Scientist: The target is a DUF4351 domain-containing protein from Oscillatoriaceae, possibly just one domain of it: MQPQIDFSQVTIEQVVARILVFRQVTRLDQSLLQSVLTSQNSISSQQLSLLKPVFDGVQKEWLWVAD

The starting binder is a nanobody: QVQLVESGGGLVQAGGSLRLSCAASGNISSIKNTGWYRQTPGSQRELVATIFLSGNTDAGNTNYVDSVKGRFTISGDNAKNTVYLQMSSLKPEDTAVYYCNLLFLSSESFRFYKYWGQGTQVTVSS

Predicted structure:
């Protein structure tokens, strides 16, 4: 497995984009985010920047979060 | 079960400083959004400062309400599961109960969890 391949970045970008457009975080979204976070020894600054609006949106209840 | 305990509040003269601490106990993720809110009687809690922590310190992932920029600094210590709010140049309008907040994505349940502390009073006299 290539730890720096574009597929990981593209996948997190796609999940985040879907969440922010639809303003919802499904169970699948939560699983996909967790999968990305556990697939690497460290999270890049770019990935953290992508995740921050999701965490902020959940914290402020701007995003609906599935049970 | 996660518990948050705030400390460091108190009475201070205008222009003074305080350092608030929020210690988290329980099983939490290294990737989390945590921060401080404040509330006066009859008002809603307002955001003061947040920090997005990743297990490595990232000072670039902080956010502050405009009224505290340049005076308050949020920081984290992941080894102790603790976040701090260093408050300087305090003003009477900073008087409030300060609450810490924690949001993380659990690696066990794959769900977001949000927790609040009990609050600590900060009183700034003129």
């Amino acid at each position: 497995m290539q730890p720096q391949i574009d597929f990981s970045q593209v996948t997190i970008e796609q999940v985040v984009a879907r969440i922010l457009v639809f303003r919802q975080v499904t169970r699948l979204d939560q699983s996909l985010l967790q999968s990305v976070l556990t697939s690497q020894n460290s999270i890049s600054s770019q990935q953290l920047s992508l995740l921050k609006p999701v965490f902020d949106g959940v914290q402020k209840e701007w995003l609906w979060v599935a049970d | 079960q996660v518990q948050l305990v705030e400390s460091g509040g108190g009475l201070v003269q205008a222009g003074g400083s305080l350092r608030l601490s929020c210690a988290a106990s329980g099983n939490i993720s290294s990737i989390k959004n945590t921060g401080w809110y404040r509330q006066t009687p009859g008002s809603q809690r307002e955001l003061v400062a947040t920090i997005f922590l990743s297990g490595n310190t990232d000072a670039g992932n902080t956010n502050y309400v405009d009224s505290v920029k340049g005076r308050f600094t949020i920081s984290g210590d992941n080894a102790k599961n603790t976040v701090y709010l260093q408050m300087s140049s305090l003003k009477p309008e900073d008087t409030a109960v300060y609450y810490c907040n924690l949001l993380f994505l659990s690696s066990e349940s794959f769900r977001f969890y949000k927790y609040w502390g009990q609050g600590t009073q900060v009183t700034v006299s003129s």

Numbering sequentially along each chain, how does it sit?

Colleague: Structures and binding outcomes alike are computed here, not measured. The nanobody lies against the target's helices. Its CDR1 Asn33, CDR2 Phe52 and CDR3 Leu103 and Phe112 gather around target Phe55, while its Lys114 pairs with target Glu61.

Scientist: Binder Leu103 rests on target Phe55, Val58 and Gln59. What does p.Leu103Tyr do?

Colleague: Predicted affinity decreases sharply, and no reliable pose emerges. The phenol ring may be too bulky here.

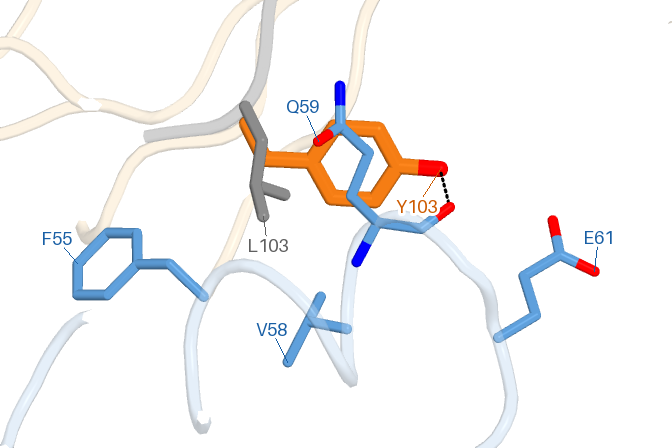
The p.Leu103Tyr site with target Phe55, Val58, Gln59 and Glu61, showing the old side chain gray, the new one orange and target residues blue. Here and below, any dashes link polar atoms that lie close in one sampled model; the description keeps to bonds found in a majority of the models.

Scientist: And p.Leu103Phe, against those same residues?

Colleague: Again a large decrease in predicted affinity, with no dependable placement. Tyrosine's hydroxyl is probably not the whole problem, since a plain ring also fares poorly.

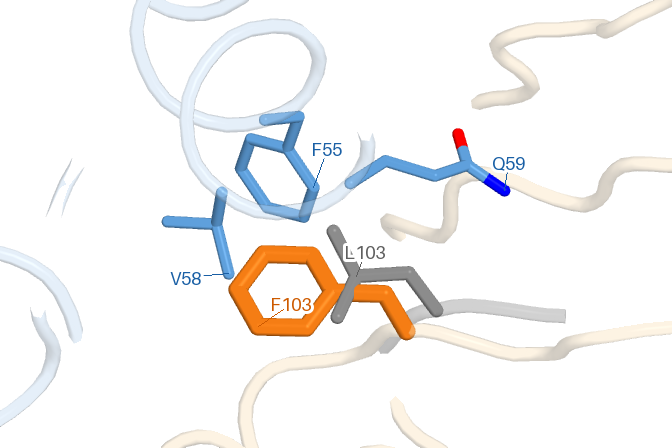
The p.Leu103Phe substitution with target Phe55, Val58 and Gln59.

Scientist: Binder Asn33 touches target Phe55 and hydrogen-bonds to Asp56 and Gln59. What about p.Asn33Val?

Colleague: Predicted affinity decreases steeply, leaving the pose uncertain. Valine's side chain cannot hydrogen-bond, which likely leaves those polar partners unsatisfied.

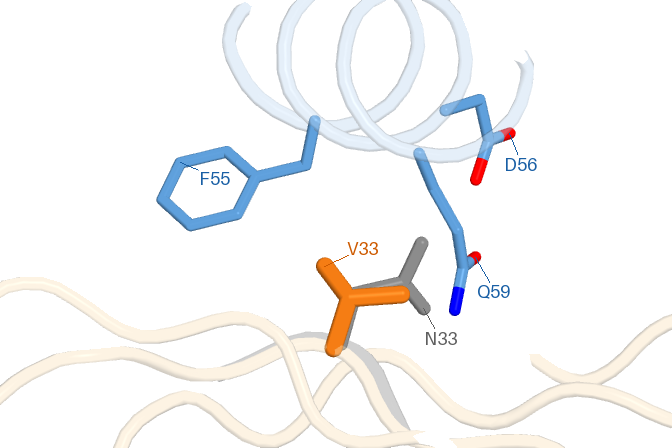
The p.Asn33Val variant laid onto the earlier pose, with target Phe55, Asp56 and Gln59.

Scientist: Suppose that asparagine, with the same contacts, undergoes p.Asn33Arg?

Colleague: Predicted affinity increases, and this design becomes the running best. Arg33 lies against target Phe55 and Gln59 and forms a salt bridge with Asp56. Binder Ile31 also picks up target Ile43. A long side chain with a positive tip plausibly serves both packing and charge pairing.

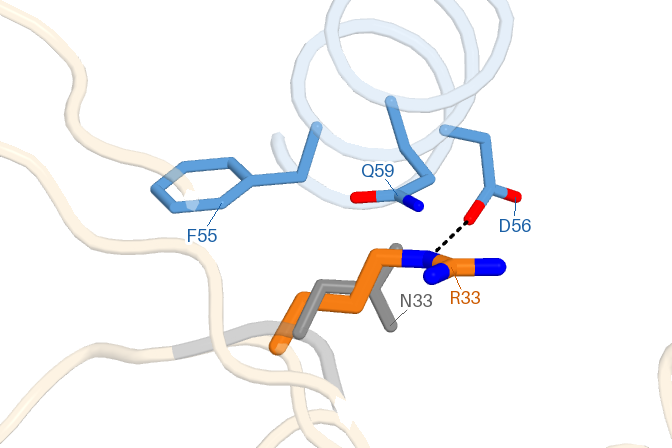
The p.Asn33Arg substitution with target Phe55, Asp56 and Gln59.

Scientist: With Arg33 carried forward, binder Leu103 still meets target Phe55, Val58 and Gln59. How does p.Leu103Lys fare?

Colleague: There is a large decrease in predicted affinity and no trustworthy pose. Burying a charge against a largely nonpolar patch is probably costly.

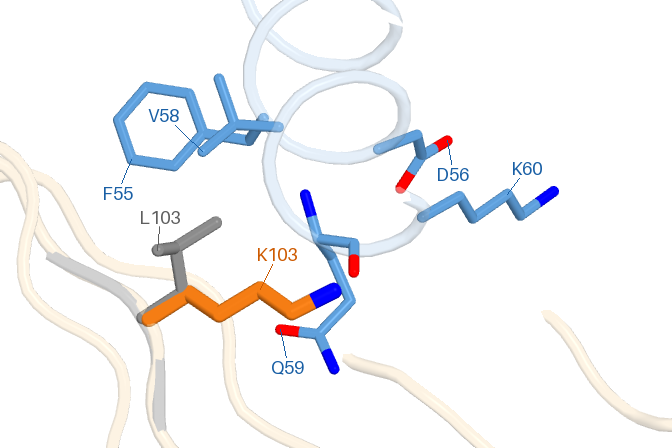
The p.Leu103Lys variant laid onto the earlier pose, with target Phe55, Asp56, Val58, Gln59 and Lys60.

Scientist: Binder Arg33 bridges to target Asp56 and leans on Phe55 and Gln59. What happens with p.Arg33Lys?

Colleague: Predicted affinity decreases. Lysine keeps the salt bridge and packs against those same residues, though binder Lys114 stops packing on target Gln59. Charge alone seems insufficient, and arginine's broad, flat tip may fit better.

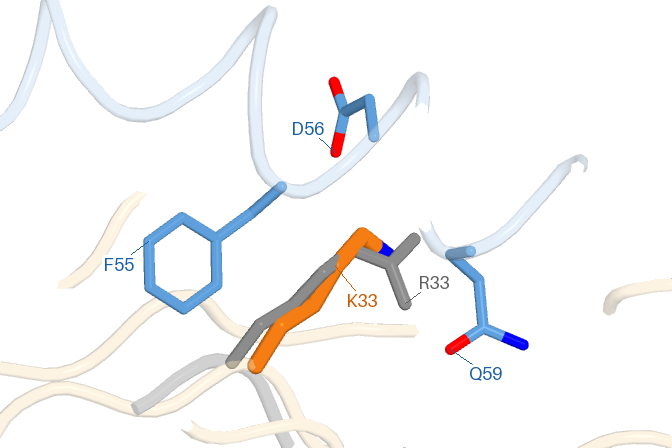
The p.Arg33Lys substitution with target Phe55, Asp56 and Gln59.

Scientist: Binder Phe112 sits among target Gln30, Leu33, Phe55 and Val58, its backbone hydrogen-bonded to Gln30. What about p.Phe112Ile?

Colleague: Predicted affinity decreases greatly, and the complex has no convincing arrangement. A shorter, branched side chain probably cannot fill the ring's space.

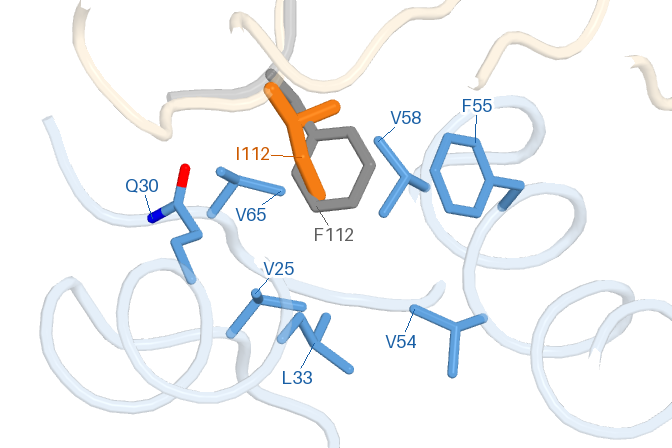
The p.Phe112Ile substitution amid target Val25, Gln30, Leu33, Val54, Phe55, Val58 and Val65.

Scientist: And p.Phe112Tyr, in that same pocket?

Colleague: This too brings a steep decrease in predicted affinity, without a reliable pose. The added hydroxyl may lack room or a partner among the mostly nonpolar neighbours.

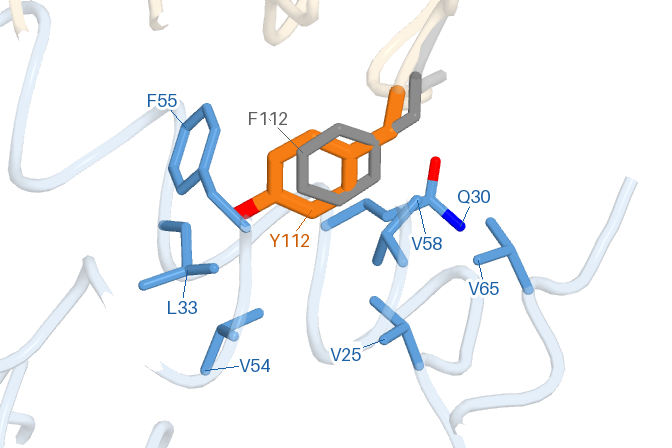
The p.Phe112Tyr substitution amid target Val25, Gln30, Leu33, Val54, Phe55, Val58 and Val65.

Scientist: Back at binder Leu103, on target Phe55, Val58 and Gln59, what does p.Leu103Asp give?

Colleague: Predicted affinity decreases heavily, and no pose is credible. Aspartate is near leucine in size, so the likely cost is stripping water from its charge.

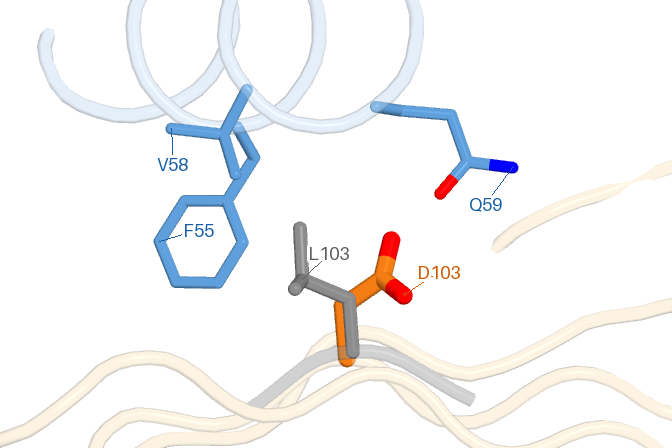
The p.Leu103Asp substitution with target Phe55, Val58 and Gln59.

Scientist: What of the longer acid on that patch, p.Leu103Glu?

Colleague: The decrease in predicted affinity is large here too, with the placement unresolved. Extra reach apparently does not make a carboxylate acceptable.

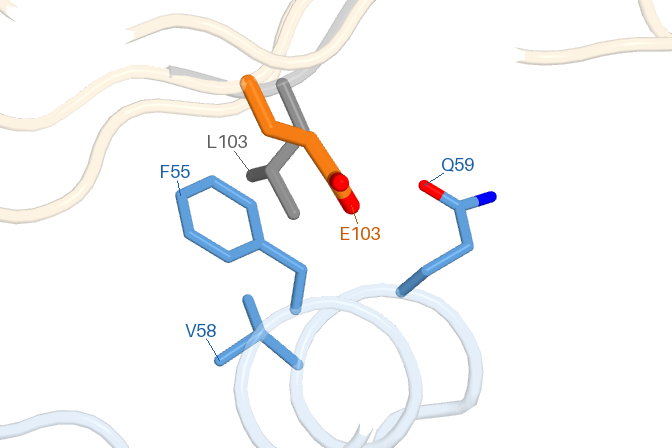
The p.Leu103Glu substitution with target Phe55, Val58 and Gln59.

Scientist: And p.Leu103His, facing the same residues?

Colleague: Predicted affinity decreases sharply, again without a dependable pose. A rigid, polar ring likely matches neither leucine's shape nor its greasiness.

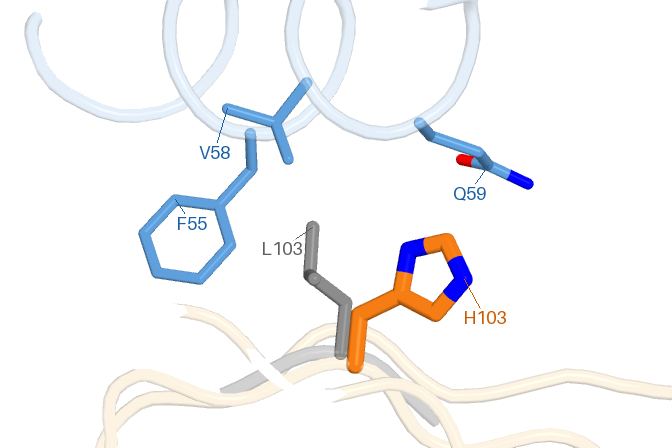
The p.Leu103His substitution with target Phe55, Val58 and Gln59.

Scientist: How about replacing that leucine's packing through p.Leu103Asn?

Colleague: Predicted affinity decreases, though less drastically. Asn103 hydrogen-bonds to target Gln59 and the backbone of Phe55. Being neutral and roughly leucine-sized may let it fit, but those bonds apparently do not repay the lost nonpolar contact.

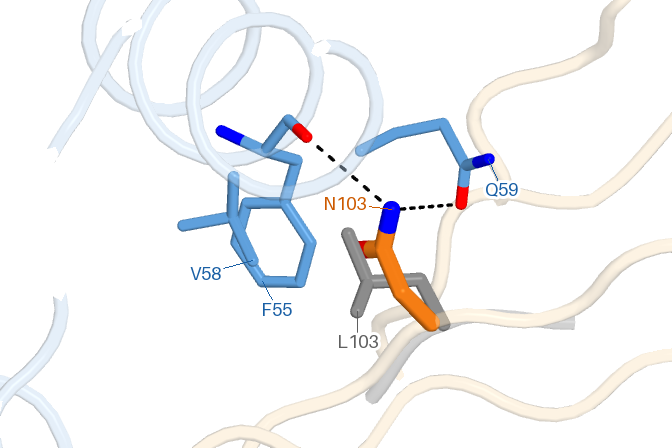
The p.Leu103Asn substitution with target Phe55, Val58 and Gln59.

Scientist: In CDR2, binder Asn56 only grazes target Ser42. What does p.Asn56Thr do?

Colleague: Predicted affinity is essentially unchanged, so the running best keeps Asn56. Threonine makes no lasting target contact, while binder Arg111 comes to rest on target Arg27. This edge position seems to contribute little.

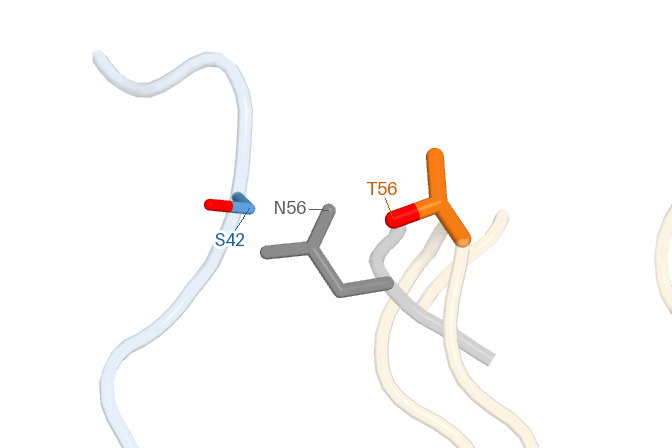
The p.Asn56Thr substitution with target Ser42.

Scientist: In CDR3, binder Phe110 lies against target Gln34. What about p.Phe110Ile?

Colleague: An increase in predicted affinity makes this the running best. Ile110 touches target Gln30 and Gln34, and its backbone hydrogen-bonds to Arg27. Binder framework residue Asn61 gains contact with target Leu48. Meanwhile, binder Leu105 loses its packing on target Gln30, binder Arg111 its packing on Asp67, and binder Phe112 its backbone bond to Gln30. The smaller side chain may let the loop settle differently, though these trades leave the cause uncertain.

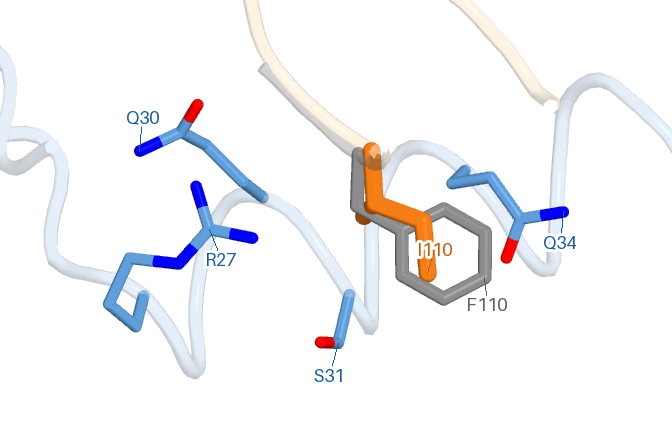
The p.Phe110Ile substitution with target Arg27, Gln30, Ser31 and Gln34.

Scientist: Ile110 stays, then. Binder Lys114 bridges to target Glu61, touches Gln59 and hydrogen-bonds to its backbone. How does p.Lys114Arg compare?

Colleague: Predicted affinity decreases. Arginine keeps the salt bridge and the packing, but bonds to target Gln59's side chain and Val58's backbone instead. Binder Asn61 leaves target Leu48. The contacts do not clearly explain the decrease, though lysine's compact tip may suit the spot better.

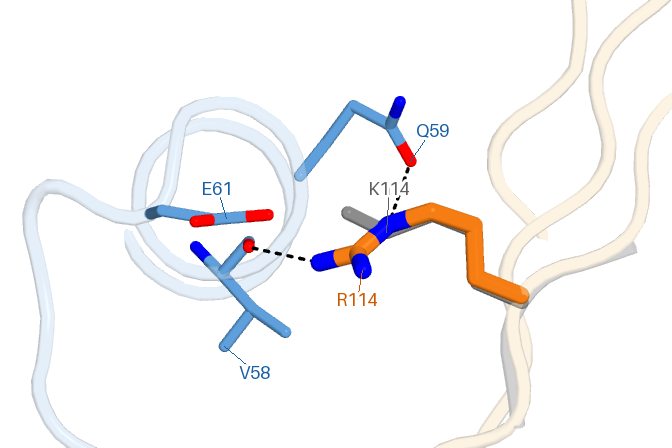
The p.Lys114Arg substitution with target Val58, Gln59 and Glu61.

Scientist: And p.Lys114His, at that same lysine linking target Gln59 and Glu61?

Colleague: This design also shows a decrease in predicted affinity. Histidine touches target Gln59 but makes neither the salt bridge nor the backbone bond, probably because it is shorter and mostly uncharged. Elsewhere, binder Arg33, Ile110 and Phe112 gain contacts with target Asp56, Ser31 and Gln30 respectively, while binder Asn61 and Leu105 lose target Leu48 and Leu37.

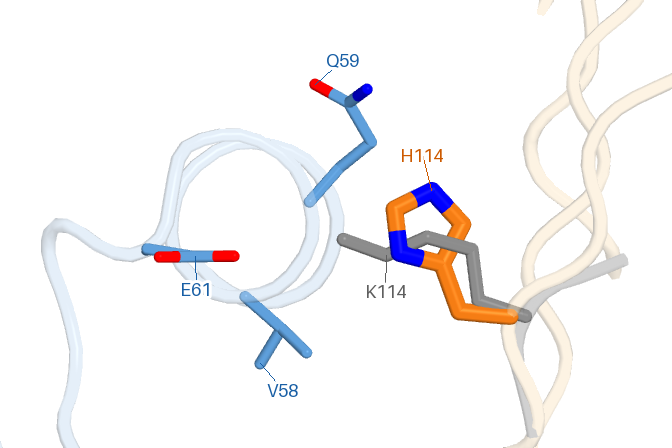
The p.Lys114His substitution with target Val58, Gln59 and Glu61.

Scientist: Which design is best overall?

Colleague: The one carrying p.Asn33Arg and p.Phe110Ile. Its predicted affinity is far above the start's, although the modelled interface is only moderately certain. Its sequence is: QVQLVESGGGLVQAGGSLRLSCAASGNISSIKRTGWYRQTPGSQRELVATIFLSGNTDAGNTNYVDSVKGRFTISGDNAKNTVYLQMSSLKPEDTAVYYCNLLFLSSESIRFYKYWGQGTQVTVSS

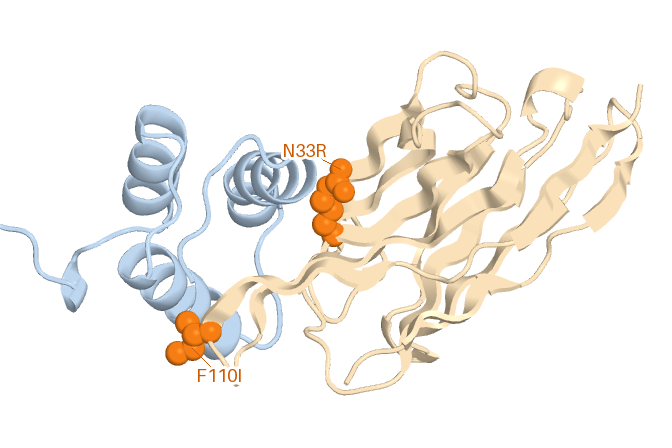
The final complex, with the target pale blue, the binder pale orange and side chains that differ from the start as orange spheres.

Scientist: So what does this target want from a binder?

Colleague: The predictions favor closely fitted nonpolar side chains around target Phe55 and Val58, namely leucine at binder position 103 and phenylalanine at 112. Beside them, they favor arginine at binder 33 for target Asp56, lysine at binder 114 for target Gln59 and Glu61, and isoleucine over phenylalanine at binder 110. Binder Ile31, Phe52, Asn101, Leu105 and Arg111 also contact the target, but their preferences are untested.

The predictions argue against rings, charges or asparagine at binder 103, isoleucine or tyrosine at 112, valine at 33 and histidine at 114. Even swapping lysine and arginine at 33 or 114 decreases predicted affinity, so shape appears to matter alongside charge.